# Designing a minibinder against Cmr5

The target is Cmr5 from Pseudomonadota, a protein associated with type III-B CRISPR systems. The sequence used here may represent one domain of it.

Target sequence: MTTQNLPTMDQERARFALARIEAISKKDAVIQAEVRRYINGLPALIHMNGLGQAMAFYRSKSKGDDKKETSHKLIYDILGLWLCGKDSKGRIFSSSNDLLAAITQSDMQHYMAAQNEAQAVLEWLKKFAVALLATEEAKHE

The binder is a helical protein of 88 residues.

Starting design: SSAASSPLARAIARANRRFPEGLMDGEYEKAVRNYRKAVKRLKRLGKGASPEFRRAIRRAERTLDFVERFESRASEEVEEFIRKYGGR

The site lies on the target's helices. One part runs from Arg37 to Asn49, with Phe57 nearby. Another runs from Gln119 to Leu132, alongside Ala14, Arg15, Leu18 and Glu22. Binder helices 1 and 2 mainly face the first part, helix 4 faces the second, and helix 3 spans both.

All structures and outcomes here are computed predictions, not measurements. Each step mutates the working design, meaning the best binder so far, and is judged against it.

## Helix 4 and its approach from helix 3

Step 1 is Met24Gln + Phe81Ala + Ile82Lys on the binder: a probable large impairment of binding. In the starting design, Met24 rests against the target's Leu45 and Phe57, Phe81 against its Ala14, Arg15, Leu18 and Phe128, and Ile82 against its Phe128 and Leu132. The variant has no reliable pose. Putting polar groups on these hydrophobic surfaces may be costly, but no single mutation can be blamed.

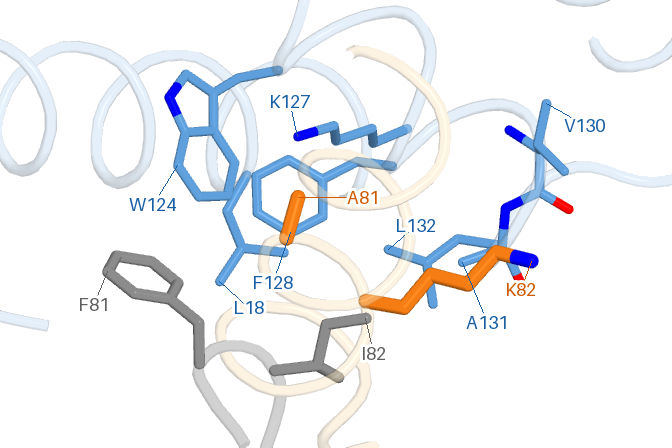
Phe81Ala and Ile82Lys near the target's Leu18, Phe128 and Leu132, with the variant overlaid on the earlier pose (old side chains gray, new ones orange, target residues blue). Only one of the repeated predictions is pictured each time, with dashes for its possible hydrogen bonds; the text follows the consensus of the predictions, so the two can differ.

In step 2, predicted binding by the Phe70Val + Glu77Val + Phe81Ala variant falls far behind that of the working design. Again the model cannot place the binder with confidence. Glu77 has no stable contact to lose, whereas Phe70 lies against the target's Pro43, Glu123 and Lys126. Valine may be too short to replace it, especially while position 81 also shrinks.

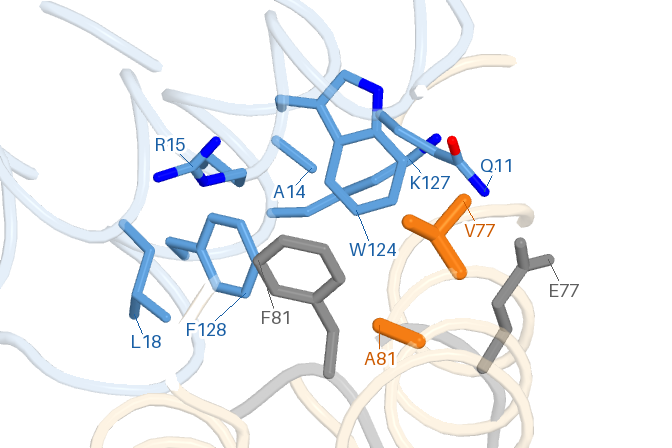
Phe81Ala and Glu77Val beside the target's Arg15, Trp124 and Phe128.

For step 3, the model says Phe70Met + Arg73Asn + Gly86Arg strengthens the interface. The flexible Met70 keeps contact with the target's Pro43 and Glu123 and forms a backbone hydrogen bond with its Lys126. In the binder's loops, Asn73 brushes target Lys127, and Arg86 forms a salt bridge to target Glu22, while Gly87 loses its backbone hydrogen bond to that residue. Binder Tyr85 also settles against target Arg15. The gain may be shared among these changes, and the variant becomes the working design.

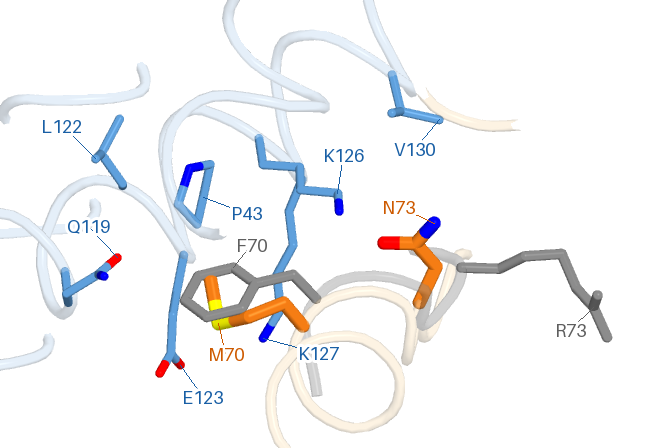
Phe70Met and Arg73Asn near the target's Pro43, Glu123, Lys126 and Lys127.

## Helices 1 and 2, alongside helix 4

Step 4, Tyr28Phe + Glu29Asp + Ile82Thr, probably impairs binding. Phe28 still covers the target's Asn40 and Gly41, but without a hydroxyl it cannot hydrogen bond to target Lys126. Thr82 loses isoleucine's contacts with target Leu18, Phe128 and Leu132. Neither acid at position 29 makes a stable contact. A new salt bridge from binder Glu71 to target Lys126 apparently fails to compensate, and the variant is set aside.

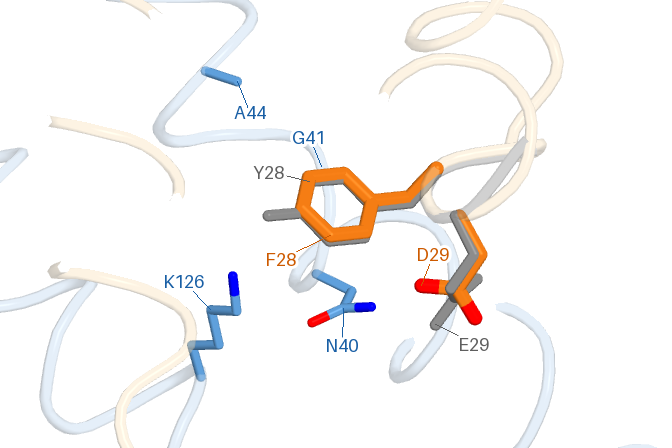
Tyr28Phe and Glu29Asp with the target's Asn40, Gly41 and Lys126.

In step 5, predicted binding by the Pro20Ala + Asp25Ala + Asn34Arg variant resembles that of the working design, which is retained. Pro20 rests on the target's Asn49, while Ala20 only grazes its Leu45 and Asn49. Position 25 skims target Tyr38 before and after, and position 34 has no lasting contact. These positions appear peripheral. The bridge from binder Glu71 to target Lys126 returns without evident benefit.

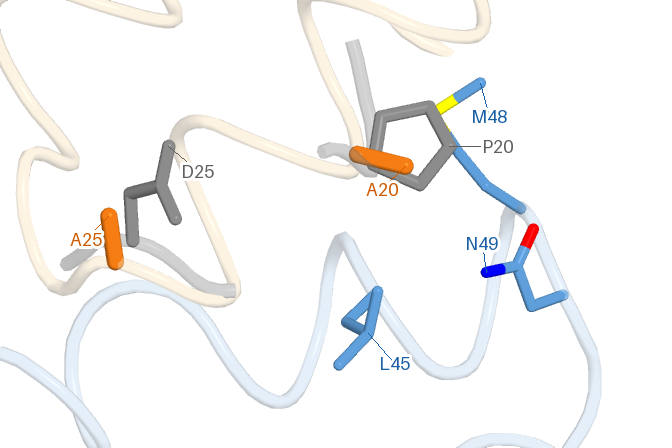
Pro20Ala and Asp25Ala, shown with the target's Leu45, Met48 and Asn49.

For step 6, the model says Glu77Leu + Phe81Ala + Ile82Arg greatly weakens the interface. No dependable pose emerges. Glu77 only skirts the target's Trp124 and Lys127, but Phe81 and Ile82 both contact its Phe128. As in step 1, a positive charge at position 82 plausibly suits this hydrophobic patch poorly, though it again arrives with the loss of the neighboring ring.

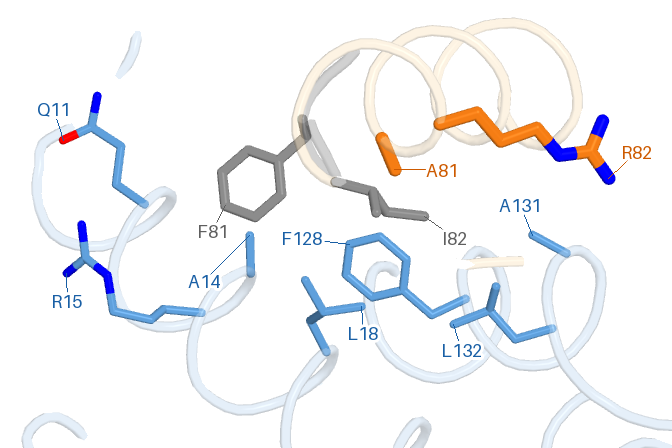
Phe81Ala and Ile82Arg by the target's Leu18, Phe128 and Leu132.

Step 7 is Asn16Ser + Leu23Gly + Tyr28His: a probable severe impairment. The working design places Asn16 on the target's Met48, Leu23 on its Ala44 and Leu45, and Tyr28 on its Asn40 and Gly41. The variant cannot be positioned reliably. Glycine removes a hydrophobic side chain and can destabilize a helix, while histidine lacks tyrosine's reach toward target Lys126. Either could contribute.

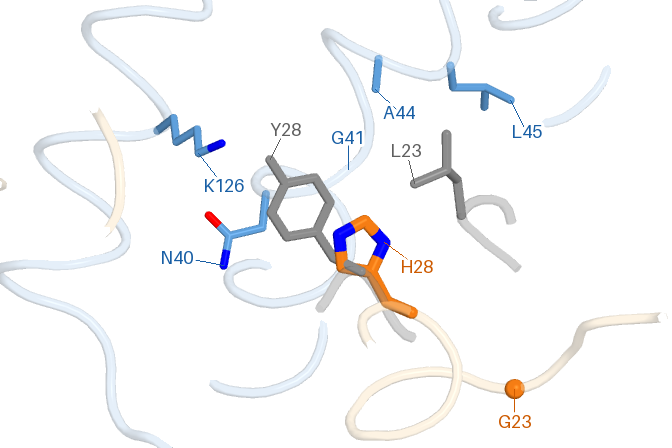
Tyr28His and Leu23Gly near the target's Asn40, Ala44 and Leu45, with the variant overlaid on the earlier pose.

In step 8, predicted binding by the Pro20Ala + Glu71Asp + Phe81Ala variant surpasses that of the working design, and all three mutations are carried forward. Ala20 again makes only glancing contact. Asp71 forms a salt bridge with target Lys126, which Glu71 merely approaches in the previous design. Ala81 gives up the target's Ala14 and Arg15 and sits against its Trp124 and Phe128. Binder Tyr85 trades target Leu18 for Ala14, and binder Glu29 gains a hydrogen bond to target Asn40.

The smaller residue may let helix 4 reseat, although its contribution is not isolated. Phe81Ala is evidently tolerated here, so the earlier losses may owe more to its companion mutations.

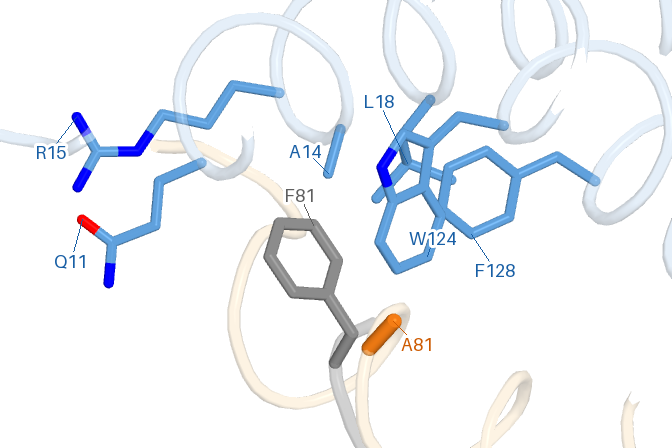
Phe81Ala among the target's Ala14, Arg15, Trp124 and Phe128.

## The surface around target Gly41 and Leu45

For step 9, the model says Gly26Asp + Val67Trp + Met70Val weakens the interface substantially. Asp26 turns a faint loop contact into a salt bridge with target Arg37 and a hydrogen bond to target Tyr38. Val67 just reaches the target's Ala44, whereas Trp67 covers its Asn40 and Gly41. Val70 leaves target Pro43 and Glu123 for Lys126. Meanwhile, binder Leu23 loses target Ala44 and Leu45, and binder Tyr28 loses target Asn40. The bulky tryptophan may displace contacts worth more than those gained.

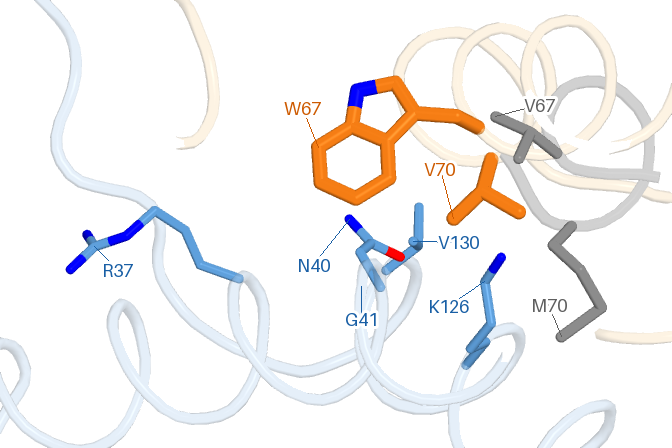
Met70Val and Val67Trp near the target's Asn40, Gly41 and Lys126, with the old binder overlaid on the new pose.

Step 10, Leu23Asp + Met24Asp + Tyr35Gln, probably impairs binding heavily. The aspartates abandon the target's Ala44, Leu45 and Phe57, and Gln35 loses a slight contact with its Met48. Asp24 makes a backbone hydrogen bond with target Arg37, and binder Val67 settles on target Ala44, but these seem poor compensation. Carboxylates are costly to strip of water and offer little to a nonpolar surface.

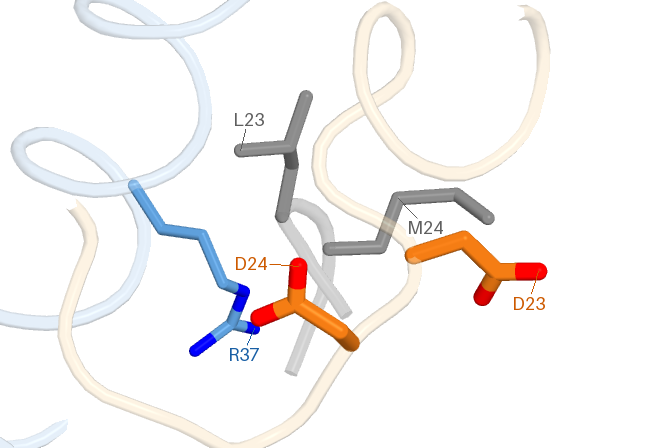
Met24Asp and Leu23Asp with the target's Arg37, the old binder overlaid on the new pose.

## Helix 4 and the terminal loop

In step 11, predicted binding by the Val78Tyr + Ala81Pro + Arg86Glu variant trails that of the working design. Tyr78 keeps the target's Lys127 but loses its Phe128. Pro81 shifts from target Trp124 and Phe128 to Ala14, and Glu86 loses the bridge to target Glu22. Binder Ile82 also loses target Leu132, Tyr85 loses target Ala14, and Glu29 loses its bond to target Asn40. Such widespread losses suggest that a bulky ring and a helix-disrupting proline unseat helix 4.

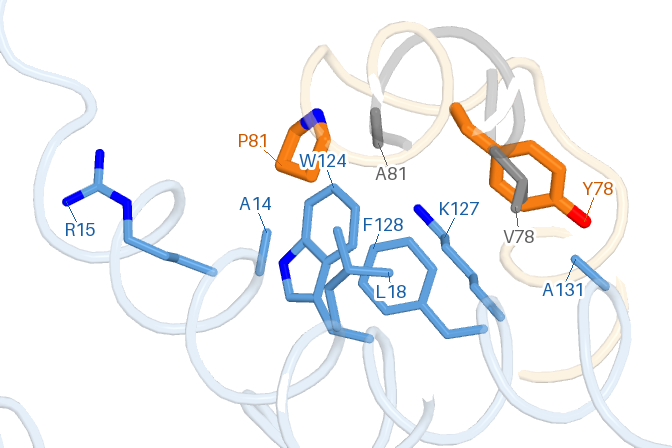
Val78Tyr and Ala81Pro beside the target's Ala14, Trp124, Lys127 and Phe128.

## Helix 3 and its neighbors in helices 1 and 2

For step 12, the model says Tyr28Thr + Glu29Ser + Thr63Tyr sharply weakens the interface. Thr28 stays on the target's Asn40 and Gly41 and hydrogen bonds to the Gly41 backbone, but no longer reaches its Lys126. Ser29 loses the bond to target Asn40. Tyr63 still lies against target His47 and Met48, but lacks threonine's hydrogen bond to His47. With much of the packing preserved, the lost polar contacts are a plausible cause.

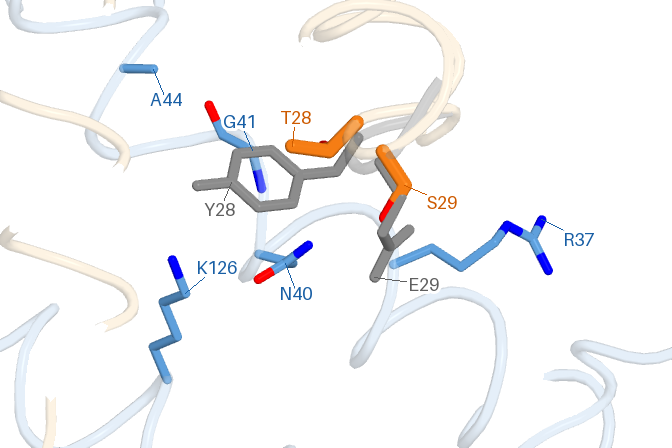
Tyr28Thr and Glu29Ser near the target's Asn40, Gly41 and Lys126.

Step 13 is Glu29Thr + Thr63Gln + Met70Asp: a probable major impairment. Gln63 retains threonine's contacts and adds a hydrogen bond to the backbone of target Ala44, while binder Met24 gains a backbone bond with target His72. However, Thr29 loses target Asn40, and Asp70 exchanges packing on target Pro43 and Glu123 for a salt bridge to Lys126. That lysine loses its bond to binder Tyr28. The new polar contacts apparently cannot replace what is lost.

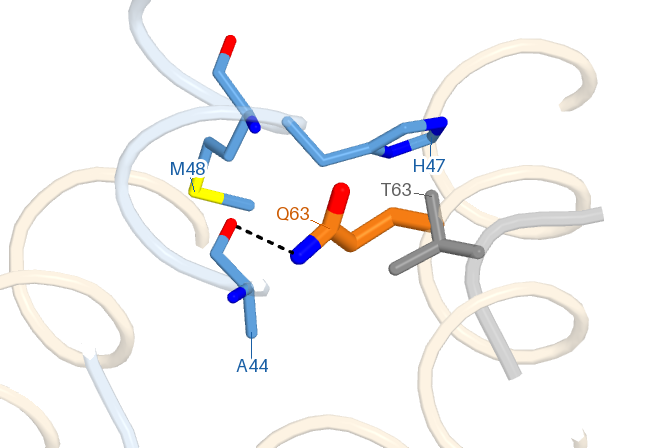
Thr63Gln with the target's Ala44, His47 and Met48.

In step 14, predicted binding by the Leu23Lys + Phe66Tyr + Ala81Glu variant lags far behind that of the working design. The model finds no trustworthy pose. Charges now occupy positions that faced the target's Ala44 and Leu45 and its Trp124 and Phe128, which is probably unfavorable. The hydroxyl added to Phe66, a ring lying against target Pro43, His47 and Gln119, cannot be judged separately.

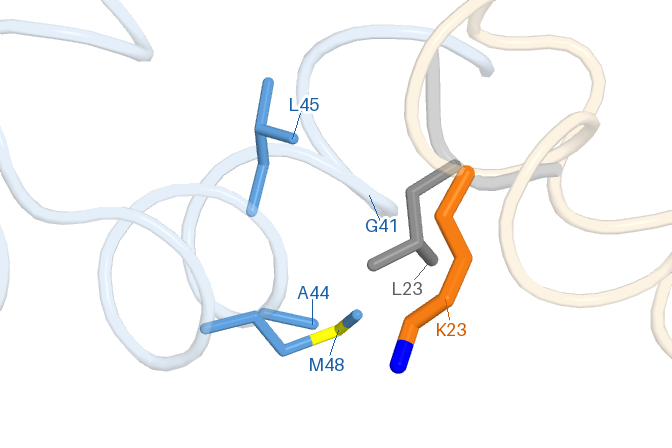
Leu23Lys near the target's Ala44, Leu45 and Met48.

For step 15, the model says Leu23Arg + Met24Arg + Glu29Met greatly weakens the interface. The pose is again uncertain. Methionine cannot reproduce Glu29's hydrogen bond to target Asn40, and the arginines replace the hydrophobic pair covering target Leu45. Together with step 10, this suggests that the patch disfavors charge of either sign.

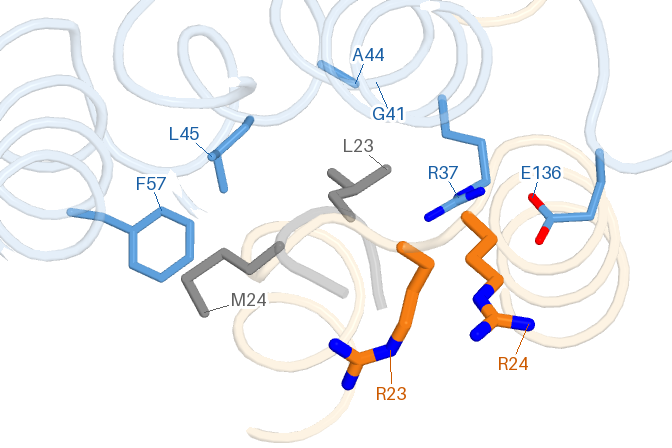
Met24Arg and Leu23Arg near the target's Ala44, Leu45 and Phe57, with the variant overlaid on the earlier pose.

## The charged rim and the surface around target His47

Step 16, Ala20Val + Asp71Ser + Arg86Glu, probably leaves binding about the same, and the working design stands. Val20 makes fuller contact than alanine, resting on the target's Met48 and Asn49. Ser71 loses the salt bridge to target Lys126, and Glu86 replaces the bridge to target Glu22 with neighboring negative charges. Either these bridges contribute little or the added packing offsets their loss. The result also argues against blaming Arg86Glu alone for step 11.

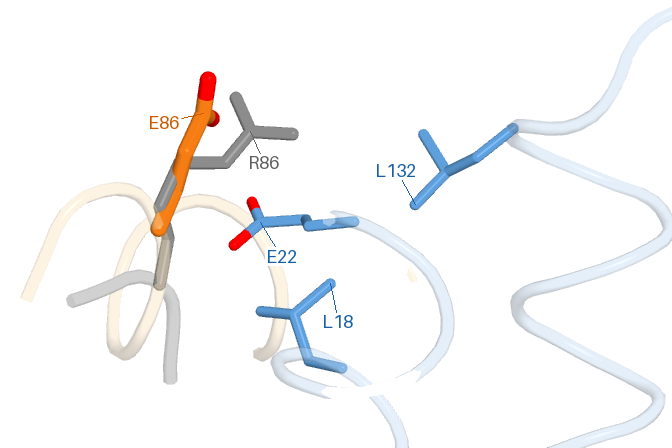
Arg86Glu beside the target's Leu18, Glu22 and Leu132.

In step 17, predicted binding by the Glu29Leu + Phe66Arg + Arg86Gln variant falls well short of that of the working design. Leu29 loses the bond to target Asn40, while Gln86 keeps a hydrogen bond to target Glu22. Arg66 leaves the target's Pro43 and His47 and only grazes its Gln119, and binder Thr63 loses target Met48. Since position 86 appears tolerant, the lost aromatic packing is a likelier cause, perhaps together with Glu29Leu.

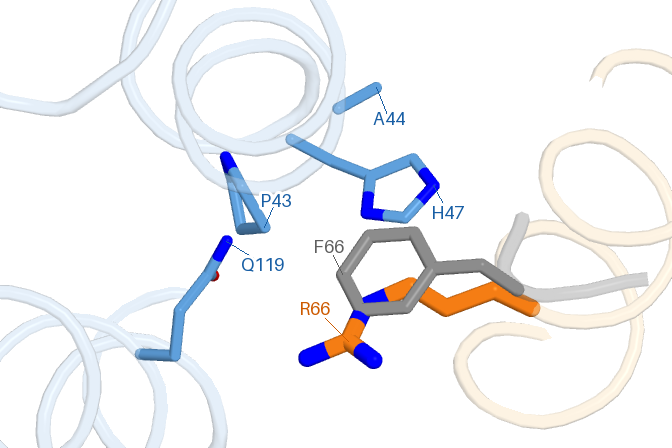
Phe66Arg near the target's Pro43, His47 and Gln119.

For step 18, the model says Phe19Trp + Thr63Ser + Phe66Tyr weakens the interface considerably. Trp19 still contacts target Met48. Tyr66 stays on the target's Pro43 and His47 and now hydrogen bonds to its Gln119. Ser63 keeps the bond to target His47 but, lacking threonine's methyl group, no longer packs against His47 or Met48. That loss may matter, though the contacts do not fully explain so large a drop.

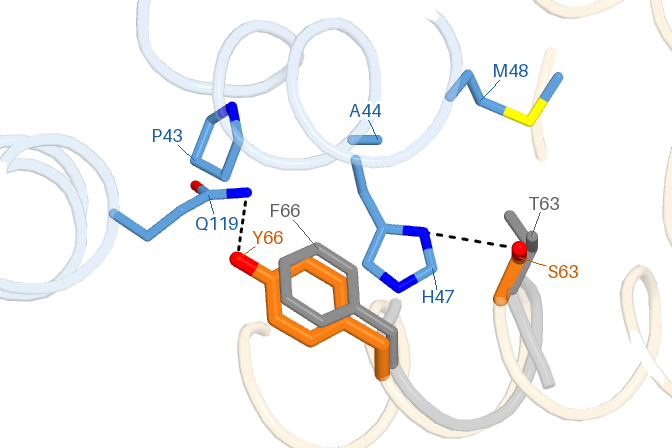
Phe66Tyr and Thr63Ser with the target's Pro43, His47, Met48 and Gln119.

## What the target asks of a binder

The best design is the step 8 variant, carrying Pro20Ala + Phe70Met + Glu71Asp + Arg73Asn + Phe81Ala + Gly86Arg. Its interface is modelled with confidence, and it is predicted to bind far better than the starting design.

Final design: SSAASSPLARAIARANRRFAEGLMDGEYEKAVRNYRKAVKRLKRLGKGASPEFRRAIRRAERTLDFVERMDSNASEEVEEAIRKYRGR

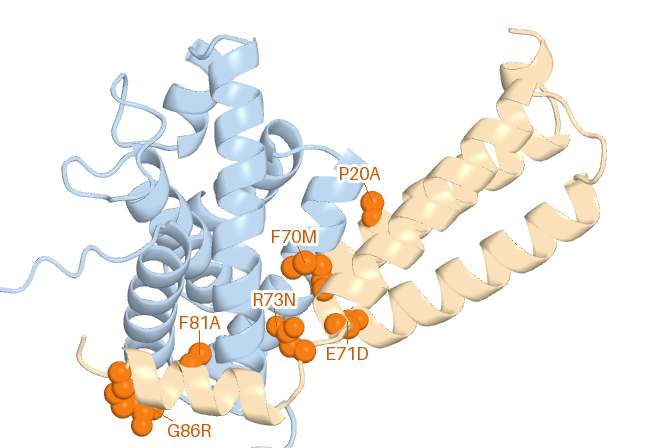
The final complex, with the target pale blue, the binder pale orange and side chains that differ from the start as orange spheres.

Because mutations come in groups, preferences at single positions remain inferences. The predictions favor hydrophobic coverage of three target surfaces. Binder Leu23 and Met24 cover the target's Ala44, Leu45 and Phe57, with binder Phe19 on its Met48. Binder Phe66 and Met70 flank target Pro43. Binder Val78, Ala81 and Ile82 surround target Phe128, with room for binder Tyr85 against target Ala14 and Arg15.

They also favor side chains that both pack and hydrogen bond: binder Tyr28 reaching target Lys126, and binder Thr63 against target His47. An acid at binder position 29 can engage target Asn40. The salt bridges from binder Asp71 and Arg86 suit the rim but appear replaceable, and binder position 20 accepts several small nonpolar residues.

On the binder, the predictions disfavor charge at positions 23, 24, 66, 70, 81 and 82, valine at 70, large rings at 67 and 78, and proline at 81. Above all, they favor keeping the hydrophobic packing intact over trading it for additional polar contacts.